Biochemist: This site on the toxin RelE1 is mostly helical, with acidic and basic side chains scattered among hydrophobic ones. How does an antibody Fv satisfy those charges while covering the nonpolar surface?

The target is: MHRVLFTERARADLDRLHAFLDAKSPRAAKRAVQRIIEGIDLLALFPRSGVIVKGDLRNAFIRFGHSRYVVRYKIDADTVLITRIWHGKEARK

The starting Fv is: VH: EVQLQQSGAELVRAGSSVKMSCKASGYTSTSGLINWVKQRPGQGLEWIGYIYTGNGNTKYNEKFKGKTTLTVDKSSSTAYMQLRSLTSEDSAVYFCARLFFGGDGQPTFYWGQGTTLTVSS VL: DIQMTQTTSSLSASLGDRVTISCRASQDIEKWLNWYQQKPDGTVSLLIYYTSKLASGVPSRFSGSGSGTDYSLTISNLEQEDIATYFCQQRDDYPFTFGGGTKLEIK

Predicted complex (target, then binder):
Amino acid sequence: MHRVLFTERARADLDRLHAFLDAKSPRAAKRAVQRIIEGIDLLALFPRSGVIVKGDLRNAFIRFGHSRYVVRYKIDADTVLITRIWHGKEARK
Amino acid sequence: EVQLQQSGAELVRAGSSVKMSCKASGYTSTSGLINWVKQRPGQGLEWIGYIYTGNGNTKYNEKFKGKTTLTVDKSSSTAYMQLRSLTSEDSAVYFCARLFFGGDGQPTFYWGQGTTLTVSS
Amino acid sequence: DIQMTQTTSSLSASLGDRVTISCRASQDIEKWLNWYQQKPDGTVSLLIYYTSKLASGVPSRFSGSGSGTDYSLTISNLEQEDIATYFCQQRDDYPFTFGGGTKLEIK
């Protein structure tokens, strides 16, 4: 079973995503973060389930209602390291 | 470890204004929601509002909207709360509390030590 | 505004006891309920978030439960350091209101 860790940049991404939703609905903000964390916990069980994007980096997709969040991560020994998180409608490469 | 350091106690005259600060230190990301809370002596807690330090966006409890202004200095990671037109009802301890996501992604709140404001007639 | 009620303002118990502190919301808050501890010196810390999730570093003798409008904090095996005032706060909707607090004393 892999442990999950967030880089400092991934934690800042969570802050940004939470704050954006919280301005509209505090309930939506909390549920979205909860859903993202739950989806990331599945990576500890199925670490290779994400789509390879470059080198050892992978993307996993988390649904929340009609929205999608993208989680960028890599597998380092027994660790799933979350490097970035963003909303599917944000411009990312 | 994350610590919130608040500015020192203030003694000010009624009718004036005051500006107090809240600064995060330790291992933190640069952005977060900083909440402000009022506690009058022998009374409960009141949520004043928050500011997101990433872009300065605020949300206020309507009760405090004409009384308070929340600002941030992004370069120093310092949040400020200004109270205007002070009355004795503004005498209280004011806390800041910041939402953090830890290395495991779980949320928490860290509280500052509080700033005591005394408003004299 | 969502009103939060802690009907017990003061509670006295013995070391080793199990105590339960209640918190009631004026409407369903969907478990978005936090518990805070304020020590006699005035310092405040998070104990529990989302009704039942323990904050980092909080002893396992603290637990939370509830749903809808009714929530509780349970402290088992009371210790001297548990002398404090305990506040609930809903974070379901603005303004994020607090209960009136329950002061715990140990004899």

Structural biologist: Every structure and outcome here is a prediction, with no binding measured. Numbering is sequential along each chain. HC and LC mark the antibody's heavy and light chains, and other residues are the target's. Each mutant is compared with the template, the best design so far.

Biochemist: What does LC R91->E do in CDR-L3?

Structural biologist: It ranks better and becomes the template. The arginine's backbone hydrogen-bonds to K30, but its positive charge sits close to that lysine. Glutamate keeps the bond and packs against K30, so relief of charge repulsion probably outweighs a few contacts lost elsewhere.

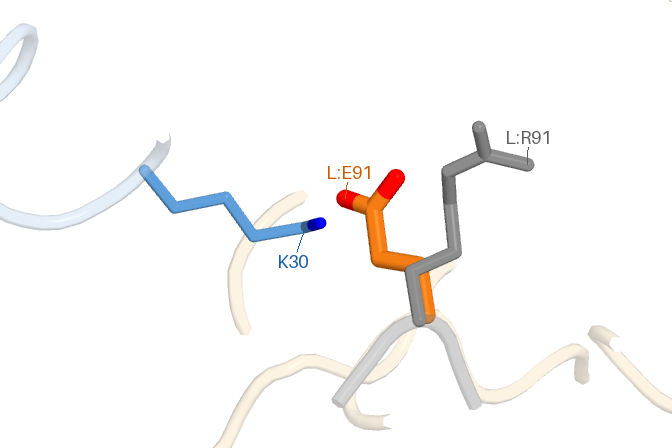
LC R91->E beside target K30, with the old side chain gray, the new one orange and target residues blue. Dashes in these pictures mark polar contacts in a single prediction; only those that persist from model to model count as bonds in the text.

Biochemist: And HC Y50->F with HC G105->S?

Structural biologist: That mutant ranks far worse. HC Y50, in CDR-H2, hydrogen-bonds to D22, and phenylalanine lacks its hydroxyl. HC G105, in CDR-H3, grazes the hydrophobic F6, L14 and I37. The mutant has no reliable pose, and I can't separate the mutations' effects.

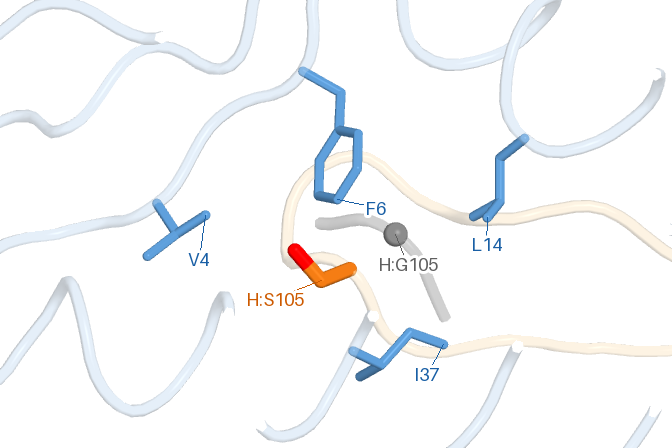
HC G105->S with target V4, F6, L14 and I37.

Biochemist: What about HC F101->W, also in CDR-H3?

Structural biologist: The ranking is about level, so the template stays. Phenylalanine packs against L14, D15, H18 and V33. Tryptophan keeps L14, V33 and the backbone bond to R11, and hydrogen-bonds to D15, but both it and HC L99 lose H18. The gains and losses seem to cancel.

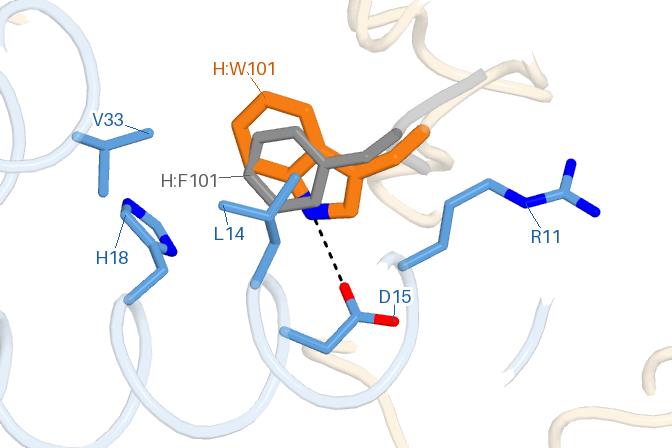
HC F101->W among target R11, L14, D15, H18 and V33.

Biochemist: Suppose HC G105->S comes with LC Y50->M.

Structural biologist: This ranks far worse, with no trustworthy pose. LC Y50, in CDR-L2, only brushes Q34 in the template. Both mutants carrying the serine lose their pose, perhaps because the loop needs glycine's flexibility, but that mutation never appears alone.

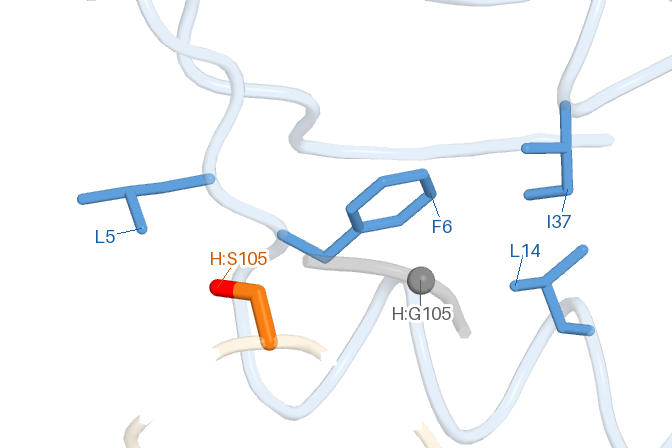
HC G105->S laid onto the template's pose, with target L5, F6, L14 and I37.

Biochemist: How does LC Y94->H fare in CDR-L3?

Structural biologist: It ranks far better and is carried forward. Like tyrosine, histidine hydrogen-bonds to D22 and packs against D22 and P26. The gains lie elsewhere: HC L33 meets A19, HC Y52 meets R16, and LC F96 meets P26. The smaller ring may let both chains settle more snugly.

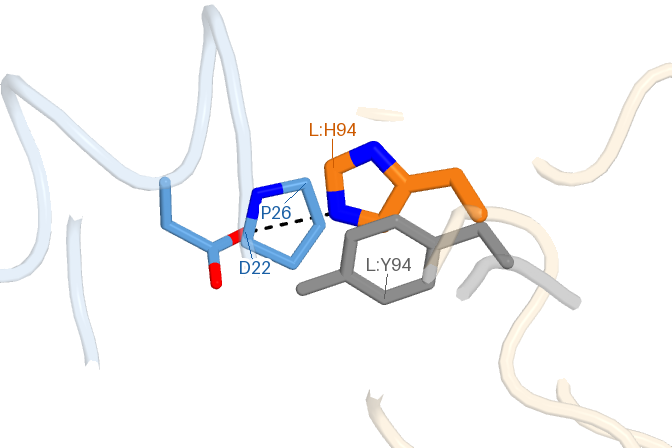
LC Y94->H beside target D22 and P26.

Biochemist: What happens with HC G105->W plus LC H94->R?

Structural biologist: The pair ranks far worse, despite attractive new contacts. Tryptophan lies against F6, L14, I37 and I40, and arginine forms a salt bridge with D22. However, HC G103 loses its backbone bond to F6, and HC F101 stops packing against D15. CDR-H3 may be displaced, though either mutation could be responsible.

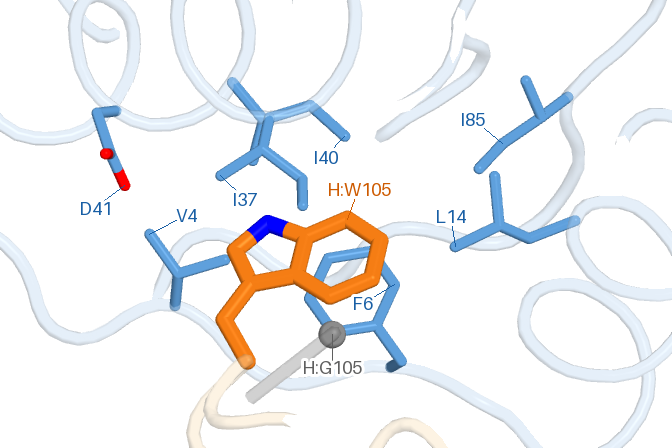
HC G105->W amid target residues including F6, L14, I37 and I40.

Biochemist: And HC Y50->E together with LC F96->L?

Structural biologist: They rank worse. HC Y50 hydrogen-bonds to D22 and the A23 backbone, whereas glutamate puts a negative charge beside D22, and LC H94 also loses its bond to that aspartate. Leucine, in CDR-L3, gives up the P26 contact. Repulsion is a plausible cause, but it isn't isolated.

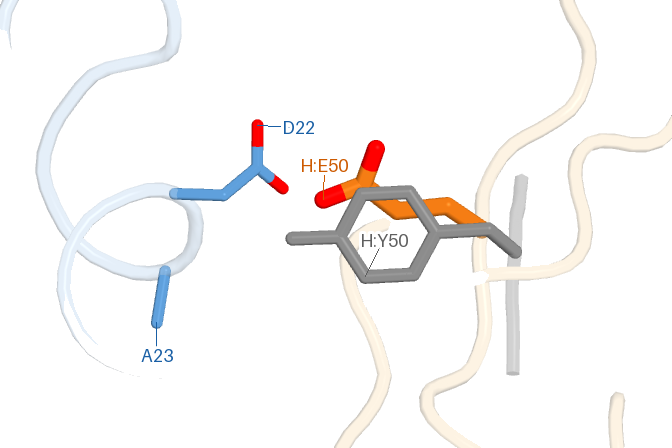
HC Y50->E near target D22 and A23.

Biochemist: What does HC G103->F change in CDR-H3?

Structural biologist: It ranks about the same and isn't kept. The backbone bond to F6 survives, and the ring adds packing against R11. There is apparently room for it, without a clear benefit.

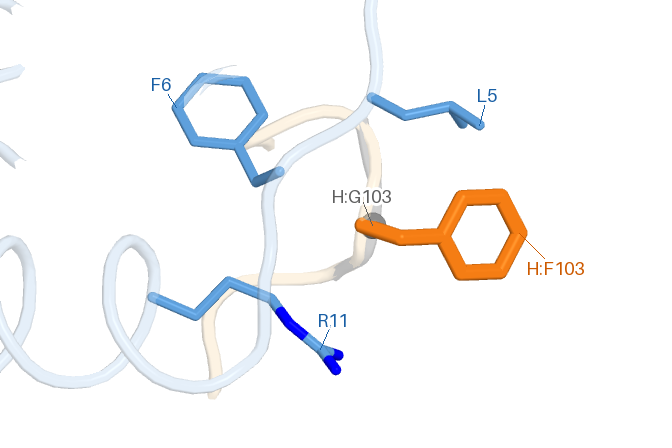
HC G103->F with target L5, F6 and R11.

Biochemist: And HC F100->P, in the same loop?

Structural biologist: Proline ranks far worse. The phenylalanine hardly contacts R11, yet replacing it shifts the pose, breaking the HC G103 bond to F6 and the HC L99 contact with H18. Proline restricts the backbone and lacks an amide hydrogen, so it probably distorts the loop.

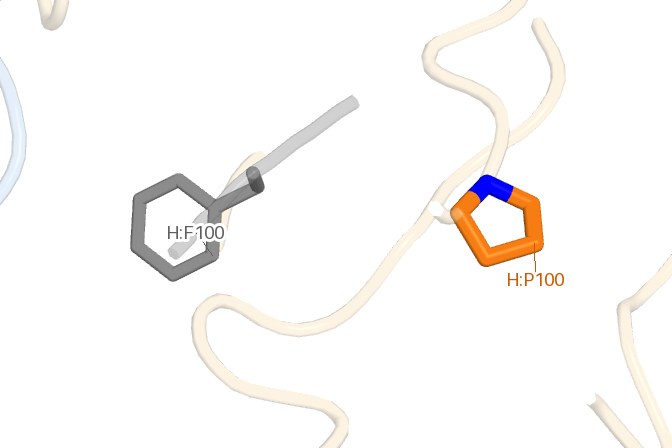
HC F100->P, with the old binder laid onto the new pose.

Biochemist: How about HC T28->S in CDR-H1?

Structural biologist: The ranking barely moves, so threonine stays. It has no lasting target contact, while serine hydrogen-bonds to E8. An exposed bond may gain little over bonding to water.

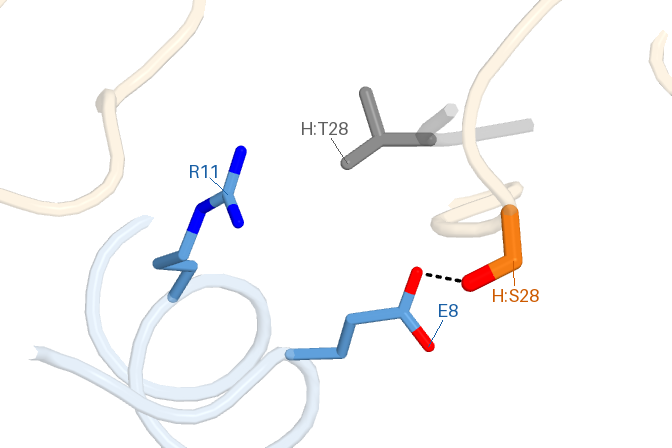
HC T28->S near target E8 and R11.

Biochemist: What comes of HC Y52->G in CDR-H2?

Structural biologist: That ranks worse. Tyrosine covers R16 and A19, and glycine reaches neither. HC Y27 and HC S29 gain hydrogen bonds to D15, but these apparently don't make up for the ring.

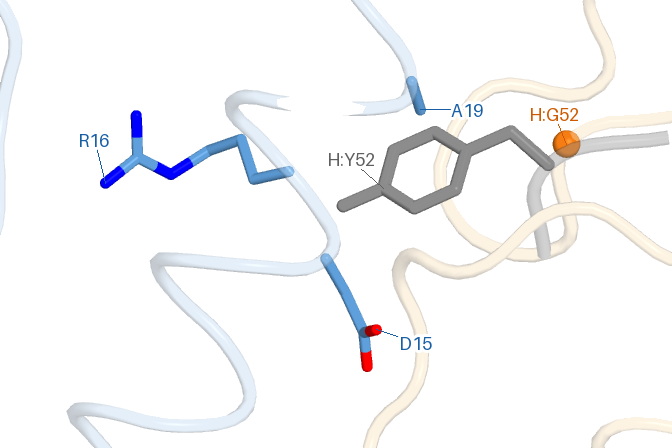
HC Y52->G with target D15, R16 and A19.

Biochemist: And HC L99->H in CDR-H3?

Structural biologist: Histidine ranks better, giving a new template. Both side chains pack against H18, so that contact doesn't explain it. HC S31 now touches A12 and hydrogen-bonds to D15, while HC R98 loses its salt bridge to D15. The benefit may come from this rearrangement.

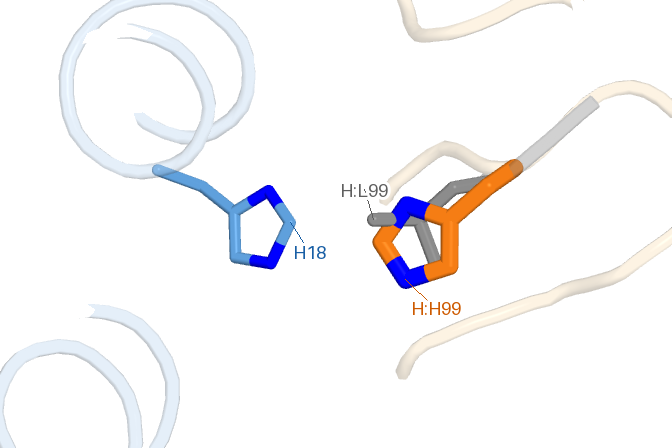
HC L99->H beside target H18.

Biochemist: What if HC G103->F is paired with HC T108->Y?

Structural biologist: Together they rank better, and both are kept. Phenylalanine retains the F6 backbone bond and packs against T7, E8 and R11. HC S29 gains a bond to E8, although HC H99 leaves H18 and HC R98 nears the like-charged R11. Neither residue at HC 108 steadily touches the target. Since HC G103->F alone was neutral on an earlier template, tyrosine may help shape CDR-H3, but neither mutation can take sole credit.

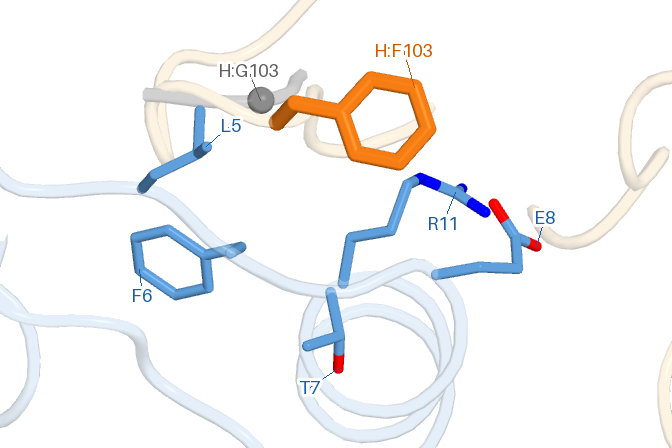
HC G103->F with target L5, F6, T7, E8 and R11.

Biochemist: Where does HC F101->M land?

Structural biologist: It ranks far worse. Methionine keeps V33 and the backbone bond to R11, but loses the packing against L14, D15 and H18 and the bond to D15. Given that tryptophan is tolerated, this spot seems to need a broad aromatic ring.

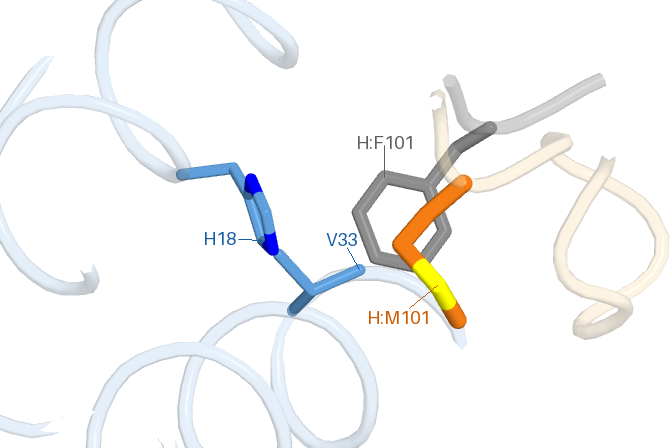
HC F101->M with target H18 and V33, the old binder laid onto the new pose.

Biochemist: And LC F96->I?

Structural biologist: It ranks about even, leaving the template unchanged. Isoleucine loses P26, and LC D93 replaces LC E30 in a salt bridge to R27. The ring's contact looks dispensable, which points tentatively to HC Y50->E as the problem in the earlier pair.

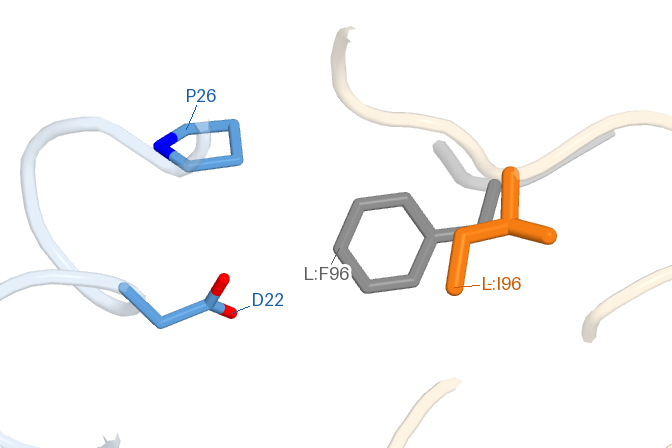
LC F96->I near target D22 and P26.

Biochemist: Which design comes out on top?

Structural biologist: The one carrying LC R91->E, LC Y94->H, HC L99->H, HC G103->F and HC T108->Y. It ranks far better than the start, with a confidently predicted interface.

Its sequence is: VH: EVQLQQSGAELVRAGSSVKMSCKASGYTSTSGLINWVKQRPGQGLEWIGYIYTGNGNTKYNEKFKGKTTLTVDKSSSTAYMQLRSLTSEDSAVYFCARHFFGFDGQPYFYWGQGTTLTVSS VL: DIQMTQTTSSLSASLGDRVTISCRASQDIEKWLNWYQQKPDGTVSLLIYYTSKLASGVPSRFSGSGSGTDYSLTISNLEQEDIATYFCQQEDDHPFTFGGGTKLEIK

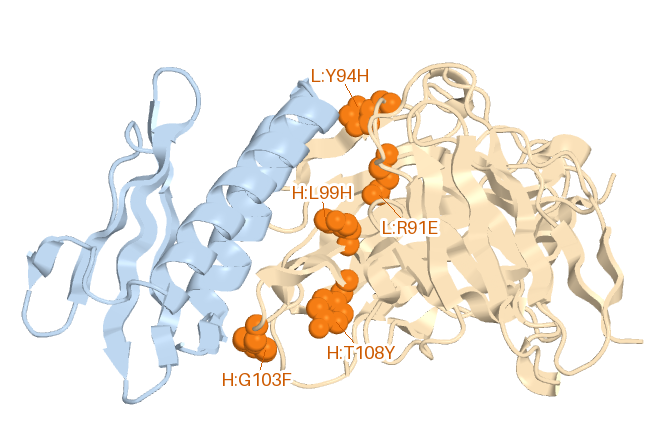
The final complex, with the target pale blue, the binder pale orange and the mutated side chains as orange spheres.

Biochemist: So what does this target want from a binder?

Structural biologist: The predictions favor an aromatic ring at HC 101 against L14 and V33, another at HC 52 over R16 and A19, and a CDR-H3 backbone that bonds to F6 through HC 103. Around D22 they favor compact histidine at LC 94, alongside the hydrogen-bonding HC Y50. The basic stretch of R27, K30 and R31 suits acidic partners, here LC E30, LC E91 and LC D92. Histidine at HC 99 and the HC F103 and HC Y108 pair also help, perhaps partly indirectly.

They disfavor arginine at LC 91, proline at HC 100, methionine at HC 101 and glycine at HC 52. An acid facing D22 and any replacement of HC G105 also look risky, though that evidence comes only from paired mutations.